Engineer: The target is a DUF4325 domain-containing protein from Clostridium, possibly just one domain of it, and the binder is a nanobody.

Target: MKEIIVRDILKSNVAISKDDGDIVFNQIKTEIENKNSILIDFKNIDLINTAFLNNAIGKIYFIPIEKRMDTTVRIVNFPLEVMELLEEVINTAKEKASITEDA

Starting design: QVQLQESGGGLVAAGGSLRLSCAASGNTSNINTMGWYRQAPGKERELVASISRAGSTEYADSVKGRFTISRDNAKNTVYLAMASLKPEDTAVYYCAASDAVFVRFGLPGEEDMDYWGQGTQVTVSS

Predicted starting complex, target first:
Amino acid sequence: MKEIIVRDILKSNVAISKDDGDIVFNQIKTEIENKNSILIDFKNIDLINTAFLNNAIGKIYFIPIEKRMDTTVRIVNFPLEVMELLEEVINTAKEKASITEDA
Amino acid sequence: QVQLQESGGGLVAAGGSLRLSCAASGNTSNINTMGWYRQAPGKERELVASISRAGSTEYADSVKGRFTISRDNAKNTVYLAMASLKPEDTAVYYCAASDAVFVRFGLPGEEDMDYWGQGTQVTVSS
Repeated sequence: MKEIIVRDILKSNVAISKDDGDIVFNQIKTEIENKNSILIDFKNIDLINTAFLNNAIGKIYFIPIEKRMDTTVRIVNFPLEVMELLEEVINTAKEKASITEDA
Repeated sequence: QVQLQESGGGLVAAGGSLRLSCAASGNTSNINTMGWYRQAPGKERELVASISRAGSTEYADSVKGRFTISRDNAKNTVYLAMASLKPEDTAVYYCAASDAVFVRFGLPGEEDMDYWGQGTQVTVSS
């Protein structure tokens, strides 16, 4: 299992930009393409918003299923005060990805 | 350290209902996913239902429409309401929990869970 420490990737306690989301997503995508299961660790991140989360986490649901079917992605140490933002991003991405796969 | 304690199992006639409860104690502040698994004699343990901290639910196809998972975050307790029970629902039912939020379409596997209860027997007679 590969550990992705968001603080270490961004070299910042702040995760609010779409560009930072894409940086984290590209690491995730690379590991999934290499068939690695991933632990995404949000320790020491003080500020997070949906712009970052949509790009970093939401985009995972749009990776073709044949590329990710044998991998697991776990998120740990996410700040509890904004957990609802994470779940909202996940649920929205799941809905959108499900519709796209039907098309 | 997290401890999980199931209750509510027992013997019930086919078509009947039961409600299982699982209380979490210890360092529960990081628990994000809770769920129920079951294992019949000679079978592999399988997921029945899971629920996230915000209330997003997933169900095994075999129980959809008959079972309902719910969660009381203030009590750190997860429930499984089982209706229209069939003899094939007979199993030991285990409560499970994880510190993780999972990014997947499918249900979390047994290996994804960090904490386990001791199990409660559910027996459905014909």

How does the nanobody sit?

Analyst: Every structure here, like every gain, loss or tie, is a computational estimate rather than a measurement. Numbering is sequential along each chain, with no antibody scheme.

In CDR3, V101 and V103 pair their backbones with the target's strand at I75 and V73, while their side chains meet hydrophobic residues. The binder's S98, A100, F102 and D114 gather around the target's R74. CDR2 lies along a target helix, hydrogen bonding to E87 and N91, and its E58 forms a salt bridge with K94. Each trial is compared with the template, the best design so far.

Engineer: What does V101->L do in CDR3?

Analyst: Predicted binding is reduced. Valine pairs with the target's I75 and rests against M83 and L86, whereas the leucine variant cannot be placed reliably. A longer side chain may crowd this spot, or lose the strand preference that comes with valine's beta branch.

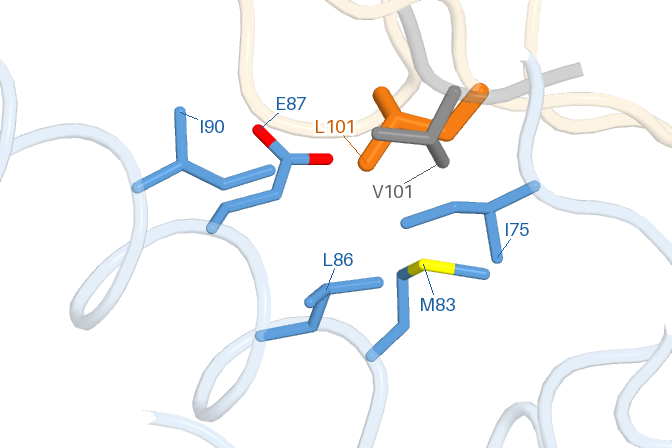
V101->L near the target's I75, M83 and L86, with the old side chain gray, the new one orange and target residues blue. Only one of the repeated predictions is pictured each time, with dashes for its possible hydrogen bonds; the text goes by what most predictions agree on, which may be fewer bonds.

Engineer: And R53->Q + S98->T, in CDR2 and CDR3?

Analyst: The pair is predicted to impair binding. In the template, R53 leans on the target's L80 and S98 hydrogen bonds to R74. The variant's pose is too uncertain to show what becomes of either contact.

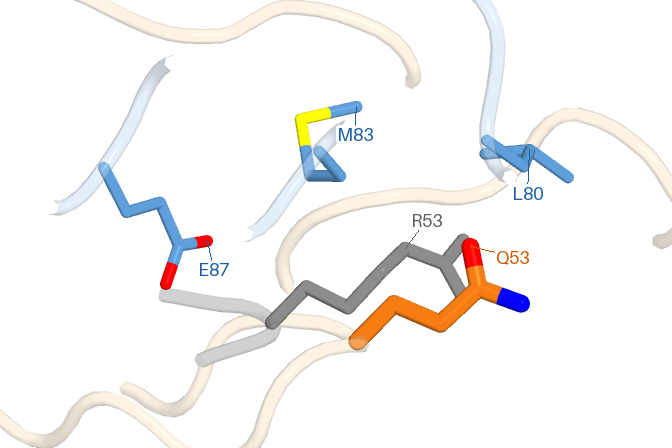
R53->Q beside the target's L80, M83 and E87.

Engineer: How about S56->H + V103->I?

Analyst: Predicted affinity is higher, and this becomes the template. In CDR2, histidine keeps serine's hydrogen bond to the target's N91 and also lays its ring against it. Isoleucine retains the V73 backbone pairing and the I60 and Y61 contacts, trading side-chain contact with V73 and I75 for I90.

Nearby, the binder's R104 shifts from Y61 to T72, F105 leaves Y61 and gains I65, and S98 loses its bond to R74. Either substitution could account for the gain.

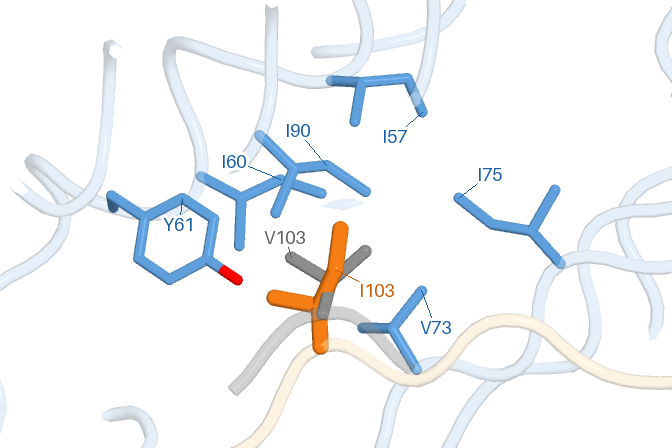
V103->I among the target's I60, Y61, V73, I75 and I90.

Engineer: What happens with S52->D + A100->F?

Analyst: Predicted binding is greatly reduced. S52 in CDR2 hydrogen bonds to the target's E87, and A100 sits against R74, but the variant has no dependable pose. Aspartate might repel E87, and phenylalanine might be too bulky beside the strand.

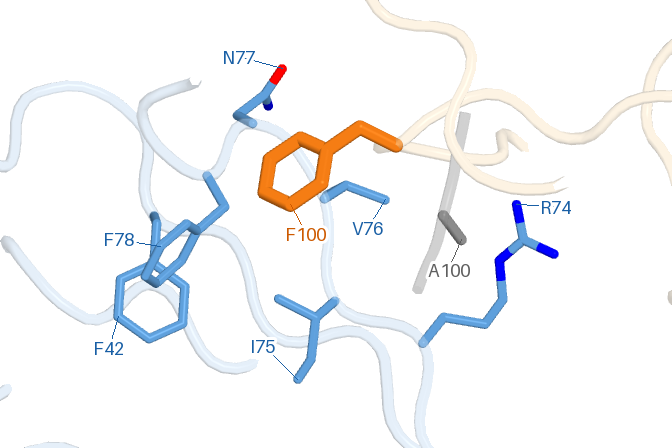
A100->F near the target's R74, I75 and V76, with the variant laid onto the earlier design's pose.

Engineer: And R53->V + A100->V?

Analyst: Again, predicted affinity is much lower. The template's R53 bonds to the target's E87 through its backbone, and A100 touches R74. With no trustworthy pose, the new contacts are unknown. Even valine may be too large at 100, though losing arginine near an acidic helix could also matter.

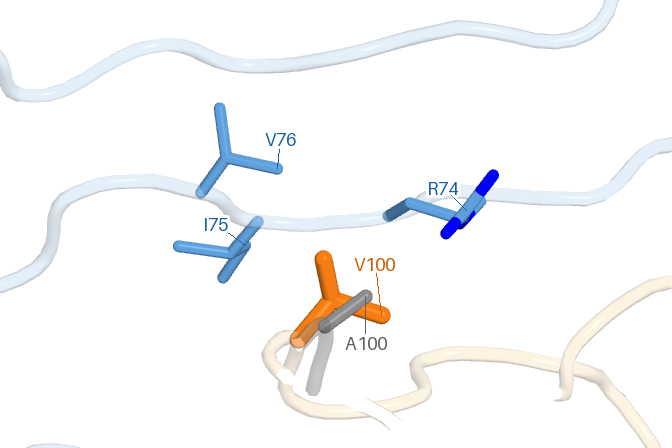
A100->V beside the target's R74, I75 and V76.

Engineer: What about D99->E + F105->Y, both in CDR3?

Analyst: Predicted binding is essentially unchanged, so the template stays. Either acid at 99 only grazes the target's I75. Tyrosine meets I65 and M69 as phenylalanine does, suggesting its hydroxyl adds little. The binder's R104 loses its hydrogen bond to T72 at no evident cost.

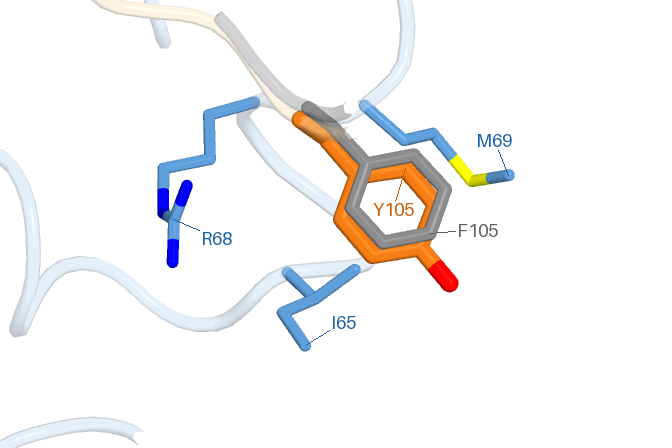
F105->Y near the target's I65, R68 and M69.

Engineer: What comes of R104->K + F105->A?

Analyst: Together they are predicted to improve binding, and both enter the template. Lysine stays against the target's T72 without arginine's hydrogen bond, and alanine still reaches I65 and M69. The aromatic ring therefore seems dispensable, but the contacts do not explain the gain or show which substitution supplies it.

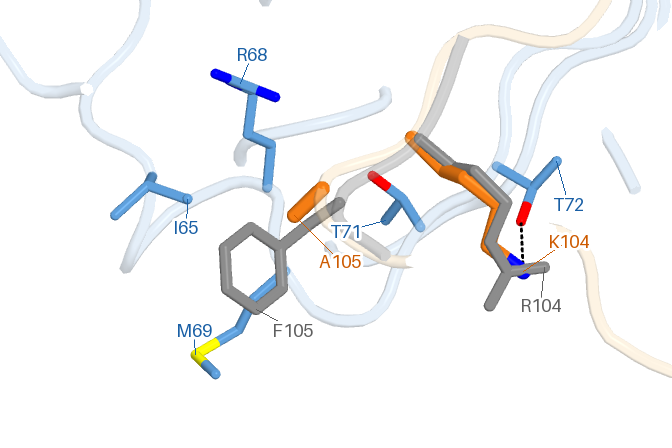
R104->K + F105->A near the target's I65, M69 and T72.

Engineer: How does H56->M + D99->E fare?

Analyst: Predicted affinity is far lower. Methionine keeps histidine's contact with the target's E87 and N91 but loses the hydrogen bond to N91, and the binder's R53 loses its backbone bond to E87. Position 99 still only brushes I75. Since D99->E also appears in a neutral pair, I suspect the loss of polar contact at 56.

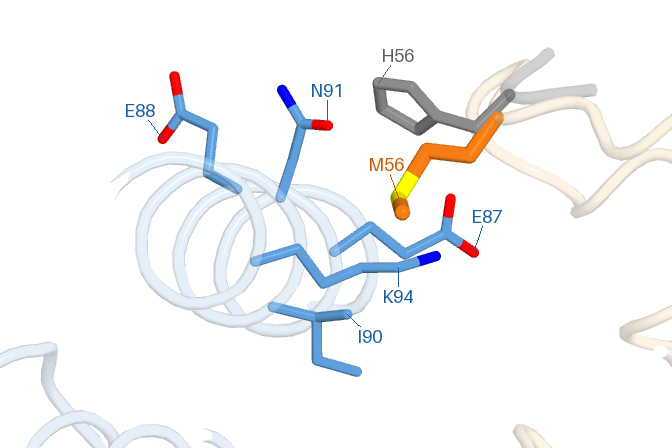
H56->M beside the target's E87, E88 and N91.

Engineer: And S29->V + S52->Q?

Analyst: Predicted binding holds about level, and neither is kept. Position 29, in CDR1, hardly reaches the target's L80 with either side chain. Glutamine replaces serine's hydrogen bond to E87 with side-chain packing, and the binder's A54 gains contact with E84. That hydrogen bond appears replaceable.

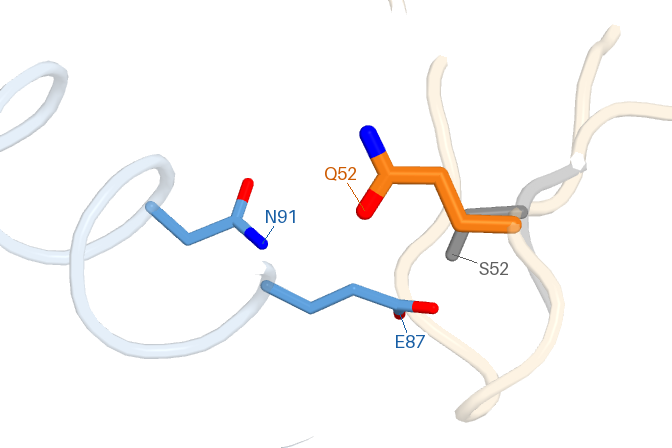
S52->Q near the target's E87 and N91.

Engineer: What does A54->E + K104->N do?

Analyst: It is predicted to impair binding severely. In CDR2, glutamate retains alanine's backbone bond to the target's E87 but puts negative charge close to both E84 and E87, and the binder's R53 loses L80.

Asparagine keeps the T72 contact and adds a hydrogen bond to the V73 backbone, while the binder's I103 gains I57, V73 and I75. Repulsion plausibly outweighs those additions, though the pairing leaves that unproven.

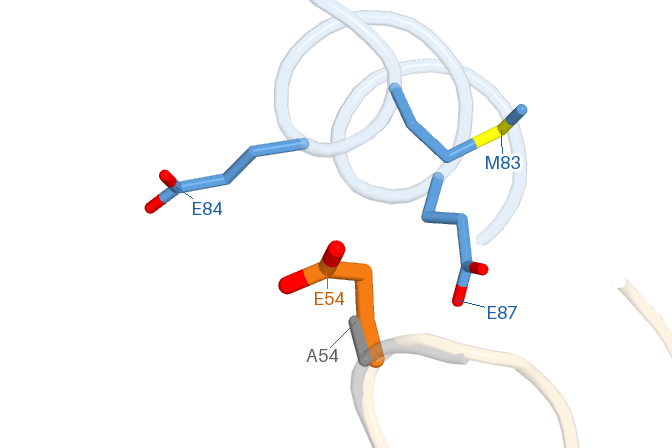
A54->E facing the target's M83, E84 and E87.

Engineer: How about S52->D + A100->M?

Analyst: Predicted binding drops sharply. The template's contacts, S52 with the target's E87 and A100 with R74, cannot be followed because the variant's placement is unreliable. Methionine is more flexible than phenylalanine, but repulsion at 52 and crowding at 100 both remain possible.

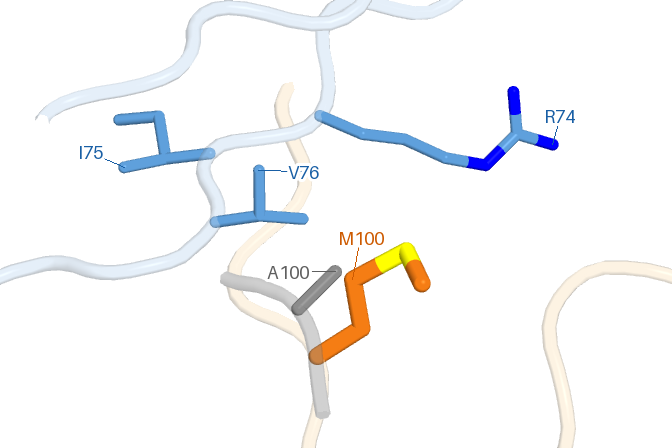
A100->M near the target's R74, I75 and V76.

Engineer: And F102->L alone, in CDR3?

Analyst: Predicted affinity is about the same, so phenylalanine stays. Leucine lies against the target's R74 as the ring does, although the binder's A105 loses touch with I65. A nonpolar surface along the arginine seems sufficient without being aromatic.

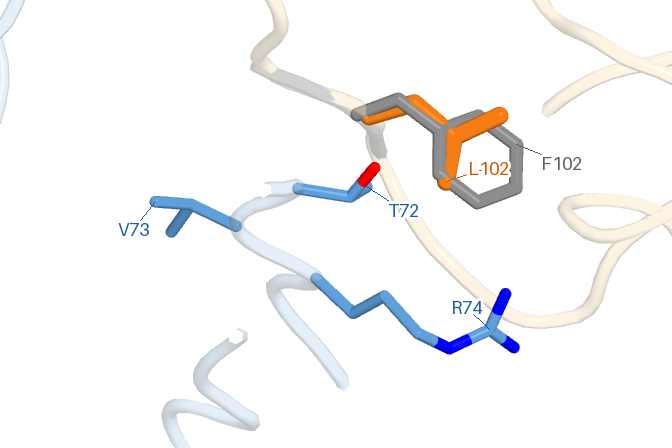
F102->L beside the target's T72, V73 and R74.

Engineer: What happens with S52->N + D114->Y?

Analyst: Predicted binding is strongly reduced. Serine's hydrogen bond to the target's E87 and the CDR3 aspartate's salt bridge to R74 both disappear, and neither replacement makes a lasting contact. The bonds from the binder's R53 to E87 and H56 to N91 go too. Losing the charge pair is a likely contributor, but CDR2 also loosens.

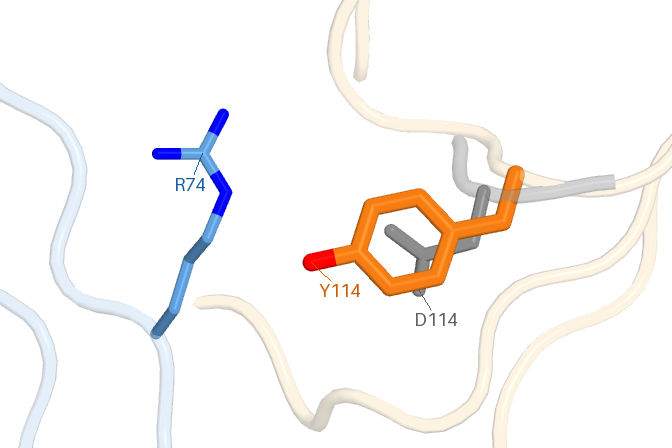
D114->Y near the target's R74.

Engineer: What about V101->T + I103->V?

Analyst: Predicted binding is improved, giving a new template. Threonine keeps the backbone pairing with the target's I75 and the L86 contact, but gives up M83. Valine at 103 retains the pairing with V73 and the contacts with I60, Y61 and I90, and regains side-chain contact with V73.

Both are compact and beta-branched, which may suit strand pairing and fits leucine's predicted loss at 101. Their separate effects are unknown.

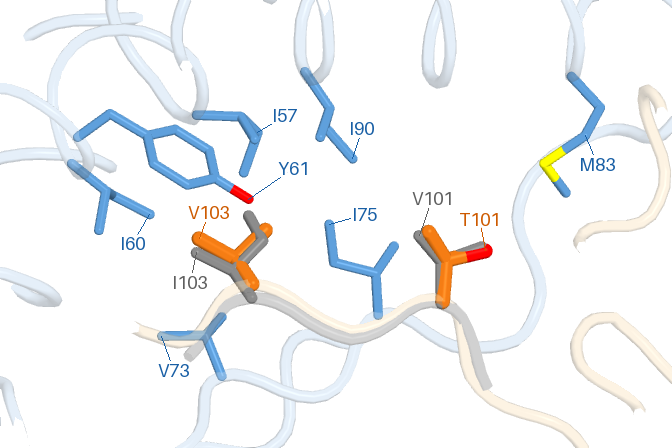
V101->T + I103->V among the target's I60, Y61, V73, I75, M83 and I90.

Engineer: And S52->M alone?

Analyst: Predicted affinity is higher, and methionine joins the template. It rests against the target's E87 in place of serine's hydrogen bond. The binder's G55 and H56 gain backbone bonds to E87, and H56 also bonds to E88.

Methionine may help CDR2 settle around that glutamate. Long, uncharged glutamine is also tolerated here, whereas the shorter aspartate and asparagine appear only in pairs with much lower predicted affinity.

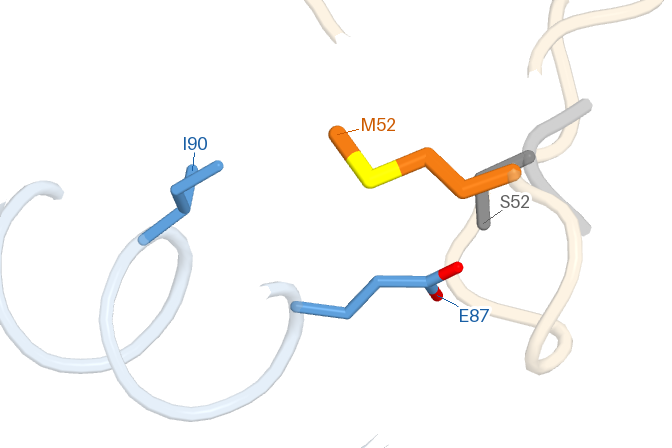
S52->M beside the target's E87 and I90.

Engineer: What does A100->E do?

Analyst: Predicted binding is greatly reduced. Glutamate keeps alanine's contact with the target's R74, adds a salt bridge to it and reaches V76, while the binder's V103 gains I57 and I75. However, H56 no longer rests against E88, K104 loses T72 and A105 loses M69.

The larger side chain probably displaces the binder, costing more than the salt bridge returns. That fits every enlargement at 100, though only this one is isolated.

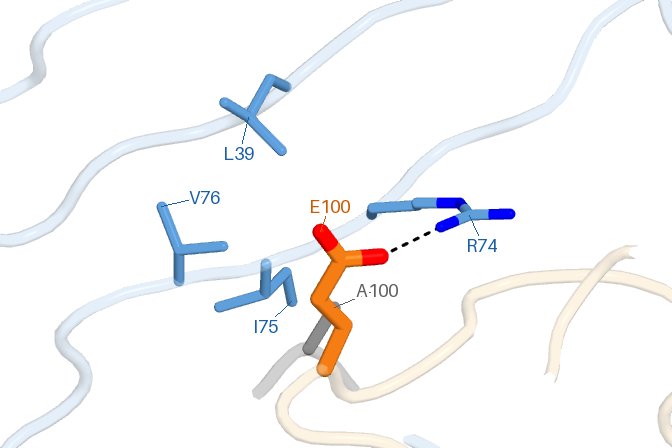
A100->E near the target's R74, I75 and V76.

Engineer: Which design is best overall?

Analyst: The one carrying S52->M + S56->H + V101->T + R104->K + F105->A, with 103 back at valine. Its predicted binding is greatly improved over the start, and its interface is modelled with confidence.

Final design: QVQLQESGGGLVAAGGSLRLSCAASGNTSNINTMGWYRQAPGKERELVASIMRAGHTEYADSVKGRFTISRDNAKNTVYLAMASLKPEDTAVYYCAASDATFVKAGLPGEEDMDYWGQGTQVTVSS

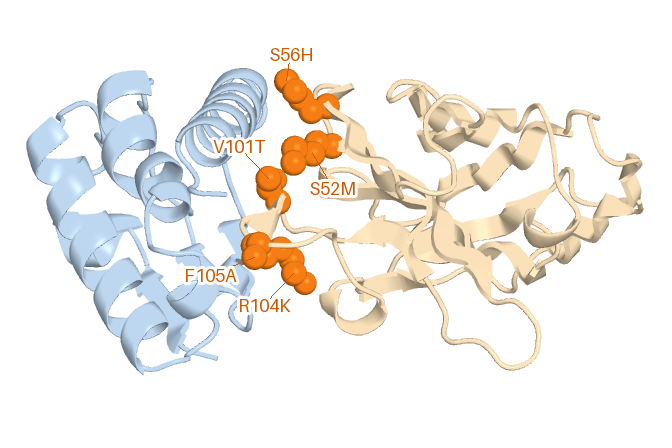
The whole final complex, with the target pale blue, the binder pale orange and side chains that differ from the start as orange spheres.

Engineer: So what does this target want from a binder?

Analyst: The predictions favor a CDR3 that pairs with the target's strand at V73 and I75, using compact, beta-branched residues at 101 and 103 to meet L86, I60, Y61 and I90. Around the target's R74, they favor alanine at 100, phenylalanine or leucine at 102, and aspartate at 114. Lysine at 104 and alanine at 105 suffice for T72, I65 and M69.

On the helix, they favor a CDR2 that surrounds the target's E87 with backbone hydrogen bonds, with methionine at 52 and histidine at 56. The binder's R53 stays against L80 and M83, and E58 pairs with K94.

The clearest things to avoid are leucine at 101 and glutamate at 100, and probably anything larger than alanine there. On the weaker evidence of paired substitutions, the predictions also disfavor acids at 52 or 54, methionine at 56, and giving up R53 or D114.